Interviewer: A tryptophan sits amid the helices that form this site on a DUF222 domain-containing protein from an unclassified Aeromicrobium.

The target is: MDSAPTIEALRVASRVLDCGSDRDAVKAIQRAQDALDAVKAERLASLQTSRDFELDGASTLSTWVRNELRLSAKEASTLVSAAATCAHLPAVAEAAAAGQIRAAHVATFTYGLKHIGYKVVTDSESWLLDVAKTCEPNELFRVIRALRDAIYPEELDKDWAKGMDKQDIQVNAVPQGFHEPGSRPATSA

The starting 90-residue minibinder is: SEPKIFARASVKVLKIQSALTNGDGESLDDLKDKAKDVKKEVKKIKKDDELIEEILKGLDEFDKLKEDEIDKLIEILDKINKRFAKLILQ

The two are predicted to dock like this:
């Protein structure tokens, strides 16, 4: 919906491609690609909500992405996951559109929603985002993993270990993930 | 190890912040007591580190604020957790 930061990034890249150095051009291209990725995720989240992908004959958003964008199942899964994360974390979505974080940072927030829970990530969005703006995605991942280990000590017991792999979605996981396209859960069926 | 200590302390601060934003029955005085427990844990880490000193100052500032300053209370906890994140990454 709000495309102004992305349009600005495209305008800047257009000028730099025309007369800028290779170093400046590559940086501007990267910024424009990151901005387009963020807007694409936002528009995919809108498609998920509206279910307008059904107008093209697809039963799920992931199928629509594979068919209409000619992407692999893995690429489609990545895009659909990013869309859901950005829909749930508006500040993360805004920062990605402004070029302050990369798609890989968004994927790390996806990991956080799944592994430390929606409530913890939502309550922490502001400071986690500040960290993301100043570190590499792998570093953000290390922070989030350390938080997961502190919340769910891996040394609890061996019998529980297999449940730990699934329990990443236990109490506070998957309340609103990609379960229901286009509408509130269970209310429209 | 030290990253685990910082992560556990950060989780305790997260719980304080959650209680502030949800208004779920805990008084500010109770939350300040929990913040003092975090301060004690951080003091046990004998490290001459500016991030640790800034965390301790932030916990002292949290202790001084009042209920009608909730935005400042949250901002201080956010800064503390940001600093814990940096310590985890060292």
């Amino acid at each position: 919906m709000d495309s102004a930061p992305t349009i600005e990034a495209l305008r800047v890249a257009s000028r730099v491609l025309d007369c800028g150095s290779d170093r400046d051009a590559v940086k501007a291209i990267q910024r424009a690609q990151d901005a387009l990725d963020a807007v694409k995720a936002e528009r995919l989240a809108s498609l998920q909500t509206s279910r307008d992908f059904e107008l093209d004959g697809a039963s799920t958003l992931s199928t629509w992405v594979r068919n209409e964008l000619r992407l692999s199942a893995k690429e489609a899964s990545t895009l659909v996951s990013a869309a859901a994360t950005c829909a749930h974390l508006p500040a993360v979505a805004e920062a990605a559109a402004a070029g302050q974080i990369r798609a890989a940072h968004v994927a790390t927030f996806t990991y956080g929603l799944k592994h430390i829970g929606y409530k913890v990530v939502t309550d922490s969005e502001s400071w986690l985002l500040d960290v993301a703006k100043t570190c590499e995605p792998n570093e953000l991942f290390r922070v989030i993993r350390a938080l997961r280990d502190a919340i769910y000590p891996e040394e609890l017991d061996k019998d529980w270990a297999k449940g730990m792999d699934k329990q990443d979605i236990q109490v506070n996981a998957v309340p609103q993930g990609f379960h229901e396209p286009g509408s509130r859960p269970a209310t429209s069926a | 190890s030290e990253p685990k200590i910082f992560a556990r302390a950060s989780v305790k601060v997260l719980k304080i912040q959650s209680a502030l934003t949800n208004g779920d029955g805990e008084s500010l005085d109770d939350l300040k007591d929990k913040a003092k427990d975090v301060k004690k844990e951080v003091k046990k880490i004998k490290k001459d580190d500016e991030l640790i000193e800034e965390i301790l100052k932030g916990l002292d500032e949290f202790d001084k604020l009042k209920e009608d300053e909730i935005d400042k209370l949250i901002e201080i906890l956010d800064k503390i957790n940001k600093r814990f994140a940096k310590l985890i990454l060292q």

How do they meet?

Designer: Binder helices 1 and 4 flank that tryptophan, W127, touching it with L14, D78 and N81. Here, every residue numbered above 90 is the target's, and the rest are the binder's. The structures are computed, and each substitution's effect is inferred from them rather than measured.

Interviewer: Does the mutant with S10F and Q17Y gain or lose predicted affinity?

Designer: It is predicted to lose a great deal. On helix 1, S10 only grazes W127 and L147, while Q17 hydrogen-bonds to the backbone of D123. The mutant cannot be placed reliably, and I can't blame either ring alone.

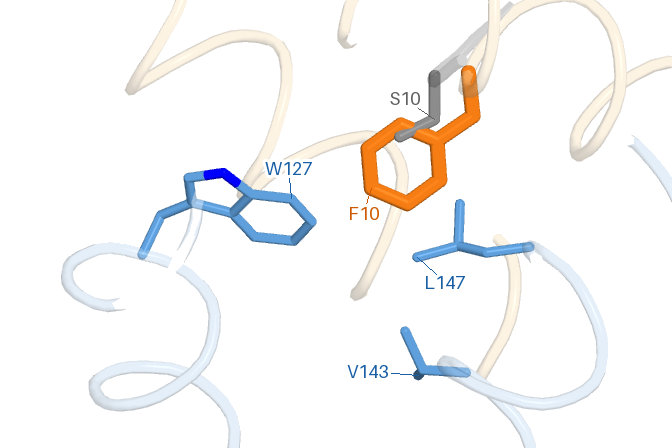
S10F near W127, V143 and L147, with the old side chain gray, the new one orange and target residues blue. The close-ups each come from a single predicted structure, whose polar contacts are dashed; a bond that most other predictions lack is treated as absent in the text.

Interviewer: Could L14K give the binder a tighter hold?

Designer: No, the predicted hold is far looser. L14 rests against W127, and with lysine no dependable arrangement emerges. A charge is probably a poor replacement for that nonpolar contact.

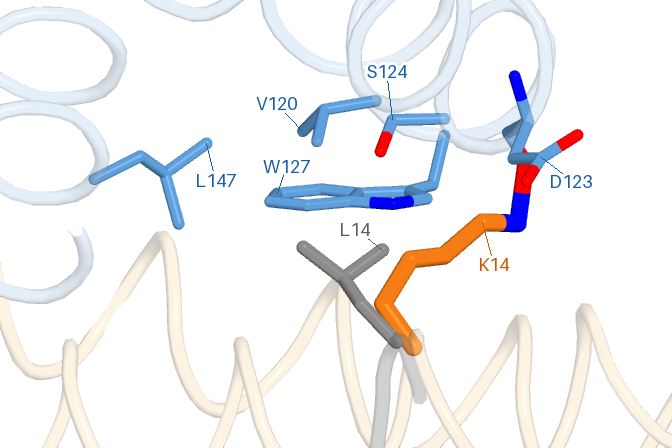
L14K among target residues V120, D123, S124, W127 and L147.

Interviewer: Should I prioritize A85L when choosing binders to make?

Designer: Not this mutant; predicted binding falls sharply. A85, on helix 4, sits against V143. Leucine keeps the position nonpolar, but the complex becomes uncertain, leaving no contacts to explain the loss.

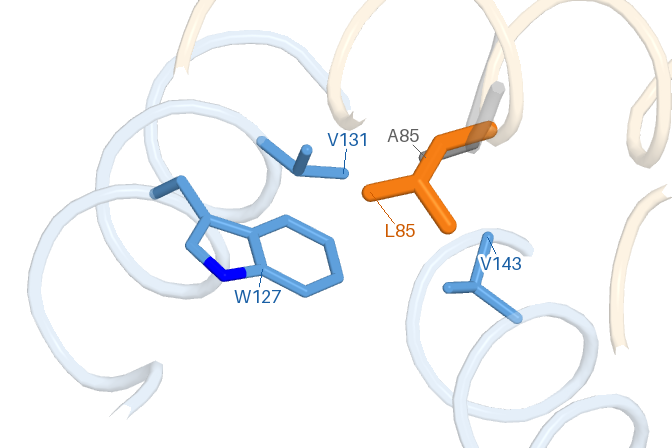
A85L beside target residues W127, V131 and V143.

Interviewer: Would L14D raise or lower binding relative to the incumbent, our best design so far?

Designer: Lower it greatly, the prediction says. Leucine's contact with W127 again gives way to an unsettled complex. Since both charges fare badly, I infer that this position needs hydrophobic character.

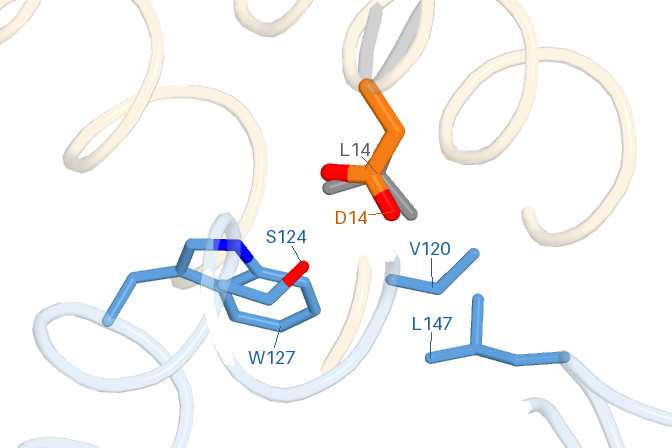
L14D overlaid on the earlier pose, near target residues V120, S124, W127 and L147.

Interviewer: In which direction do A7E and A85R push binding?

Designer: Steeply downward, as computed. A7 on helix 1 meets A146, A85 meets V143, and the mutant finds no convincing fit. Burying charges against nonpolar residues is probably costly, though either substitution could be responsible.

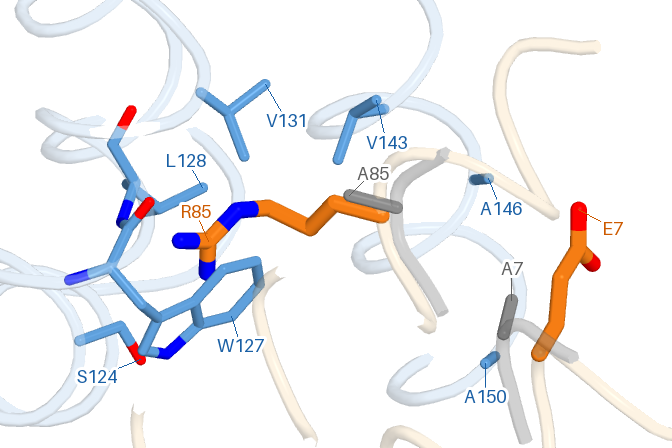
A7E and A85R overlaid on the earlier pose, with target residues including W127, V143 and A146.

Interviewer: Is weaker binding predicted for Q17W together with A85L?

Designer: No, far better binding is predicted, and this becomes the incumbent. W17 trades glutamine's hydrogen bond for packing against D123 and W127. L85 reaches beyond V143 to W127, V131 and L147. That hydrophobic contact may outweigh K82 losing its packing and salt bridge with D130, and I88 leaving A146. Since A85L alone does badly, its effect apparently depends on the surrounding sequence.

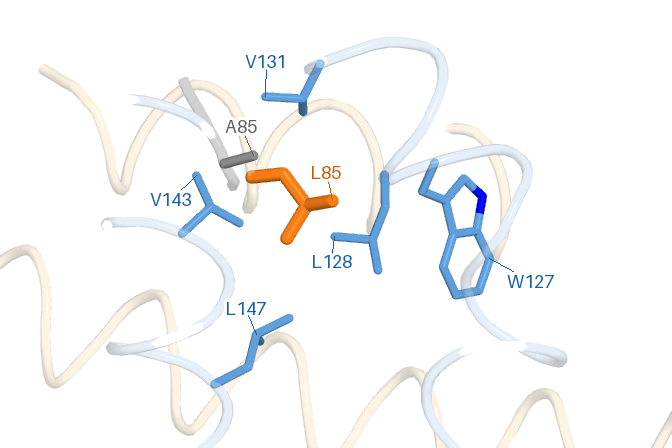
A85L among target residues W127, L128, V131, V143 and L147.

Interviewer: Does adding K82D and L85I bring an expected gain or loss of affinity?

Designer: Predicted affinity drops heavily. In the incumbent, K82 skims D130 and L85 nestles into the hydrophobic patch; the mutant has no trustworthy placement. Aspartate may repel D130, or isoleucine's branching near the backbone may fit poorly.

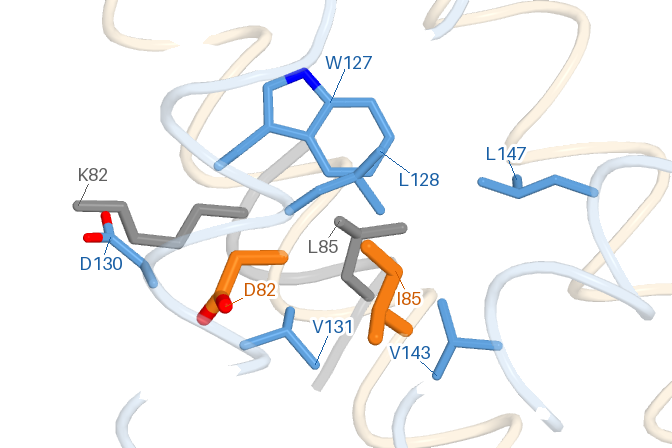
K82D and L85I with target residues including W127, D130, V131 and V143.

Interviewer: Could A7P with N81F tighten the hold?

Designer: No, a much looser hold is expected. A7 normally touches A146 and N81 touches W127, but the mutant's position is unclear. Proline may disturb helix 1, although I can't separate that from the phenylalanine's effect.

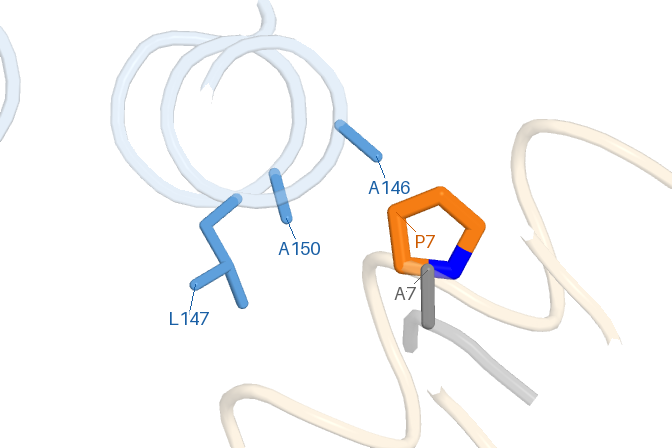
A7P near target residues A146, L147 and A150.

Interviewer: Should I prioritize T21R with K86Y?

Designer: Yes, predicted binding rises, and both carry forward. Position 21 has no consistent contact before or after. K86 has none either, but Y86 on helix 4 lies against V131 and hydrogen-bonds to T134 and to D130, including its backbone. K82 and I88 also regain their packing on D130 and A146, respectively. Tyrosine's ring and hydroxyl seem suited to this partly polar edge, though neither substitution is isolated.

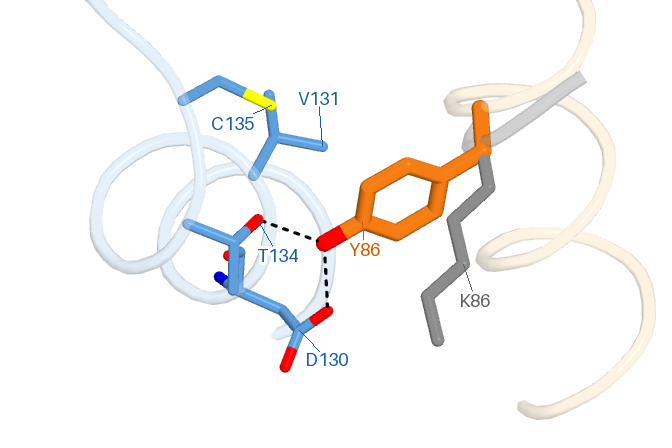
K86Y beside target residues D130, V131, T134 and C135.

Interviewer: Against that incumbent, would L85A raise or lower binding?

Designer: Raise it, by prediction, so alanine returns and is kept. It retains W127 and V143 while giving up L128, V131 and L147. Y86 gains C135 but loses its bond to the D130 backbone, and W127 loses W17's packing and a hydrogen bond from D78. These contacts don't readily explain the gain; perhaps a smaller residue lets helix 4 settle better with Y86 present.

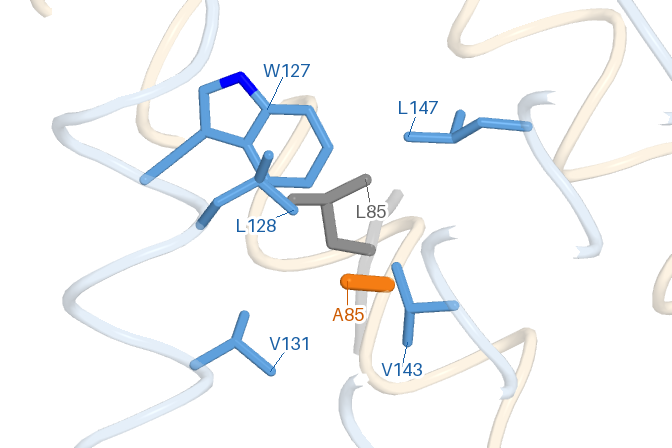
L85A among target residues W127, L128, V131, V143 and L147.

Interviewer: Which way do S10E and I88F push binding?

Designer: Far downward in the prediction, and the binder sits differently. Position 10 leaves the fringe of W127 and L147 to form a salt bridge with R142, close to the like-charged E139. Position 88 moves from A146 to R142. The new contacts apparently don't make up for the old arrangement.

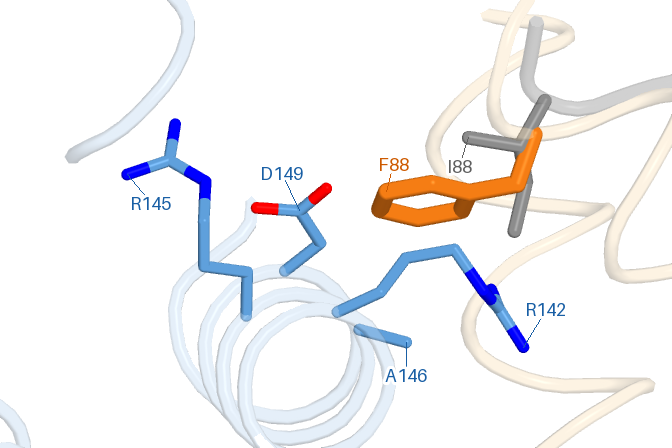
I88F near target residues R142, R145, A146 and D149, with the old binder overlaid on the mutant's pose.

Interviewer: Is the mutant with N81M and L89H expected to bind less well?

Designer: Yes, much weaker binding is predicted. M81 still touches W127. Near the end of helix 4, H89 keeps E139 and the backbone hydrogen bond to R142, and adds C135, but lacks leucine's packing against R142 and V143. S18 also loses its hydrogen bond to K119. The missing nonpolar contact may matter, but so may the methionine.

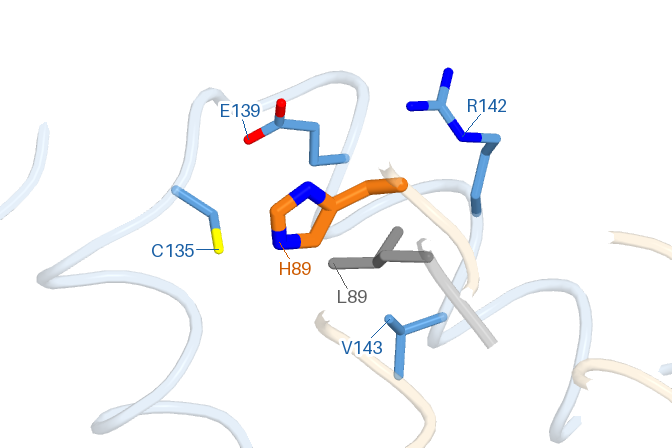
L89H beside target residues C135, E139, R142 and V143.

Interviewer: Tell me whether W17A is expected to gain or lose affinity.

Designer: Neither; predicted affinity is about the same, so the incumbent keeps W17. Alanine gives up the D123 contact, while R21 now leans on D123 and hydrogen-bonds to its backbone, possibly compensating. The contacts of S18 with K119, A85 with W127 and Y86 with C135 also disappear.

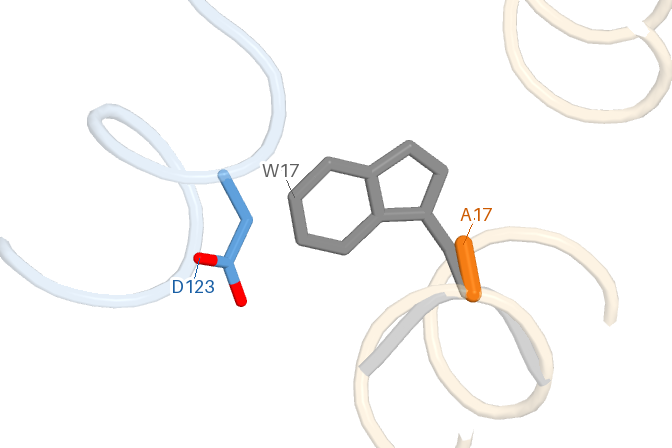
W17A next to target residue D123.

Interviewer: Could V11M with N81F give a tighter hold?

Designer: No, the modelled hold is far looser. V11 on helix 1 touches A150 and I151, whereas M11 meets V120, L147 and I151. F81 stays on W127, but the binder shifts, parting A85 from W127 and V143, and Y86 from C135. Extra bulk at either position may lever helix 4 out of place.

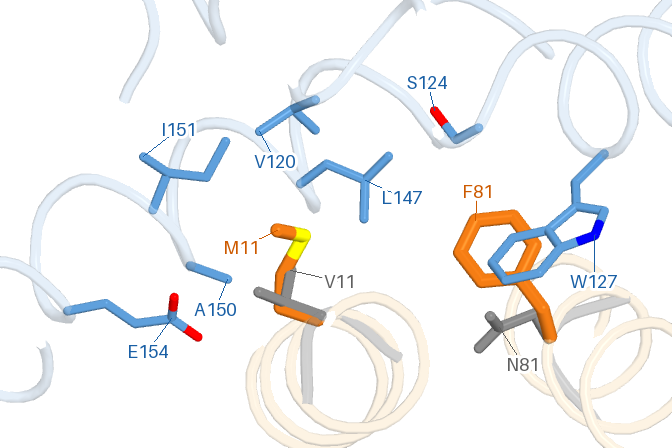
V11M and N81F near target residues including V120, W127, L147 and I151, with the old binder overlaid on the mutant's pose.

Interviewer: Should N81V with Y86N be a priority?

Designer: No, computed binding falls a long way. V81 still meets W127, but N86 merely brushes V131, without tyrosine's hydrogen bond to T134 or contact with C135. L89 also loses its backbone bond to R142. Asparagine may be too short, although valine, which favors helices only weakly, could contribute.

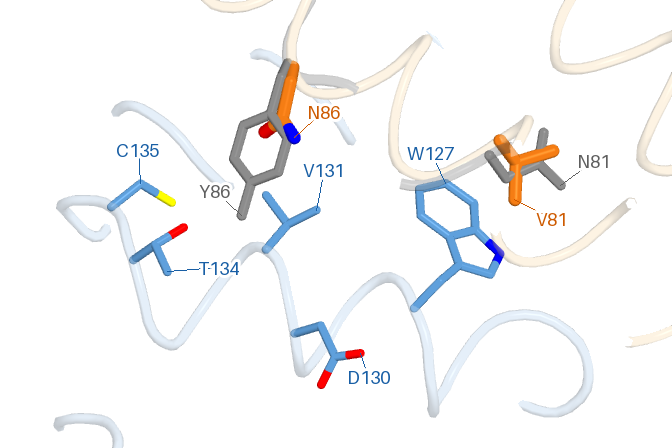
N81V and Y86N with target residues W127, D130, V131, T134 and C135.

Interviewer: Which design comes out best overall?

Designer: The one carrying Q17W, T21R and K86Y, predicted to bind far better than the start: SEPKIFARASVKVLKIWSALRNGDGESLDDLKDKAKDVKKEVKKIKKDDELIEEILKGLDEFDKLKEDEIDKLIEILDKINKRFAYLILQ

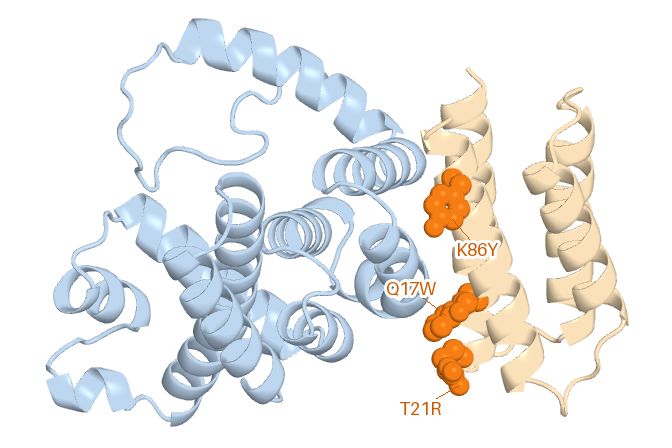
The whole final complex, target pale blue and binder pale orange, with side chains that differ from the start as orange spheres.

Interviewer: What does this target want from a binder?

Designer: The predictions favor hydrophobic L14 against W127, alongside D78 and N81. They favor compact nonpolar residues nearby: A7 and I88 on A146, V11 on A150 and I151, and A85 and L89 on V143. At the edge, they favor K82 pairing with D130 and a tyrosine at 86 reaching T134 and C135. Position 17 accepts tryptophan or alanine in this design, while leucine at 85 depends on context.

They argue most clearly against either charge at 14. Paired substitutions also suggest avoiding charges at 7 and 85, proline at 7, an acid at 82, extra bulk at 10, 11 or 88, and replacing N81, Y86 or L89.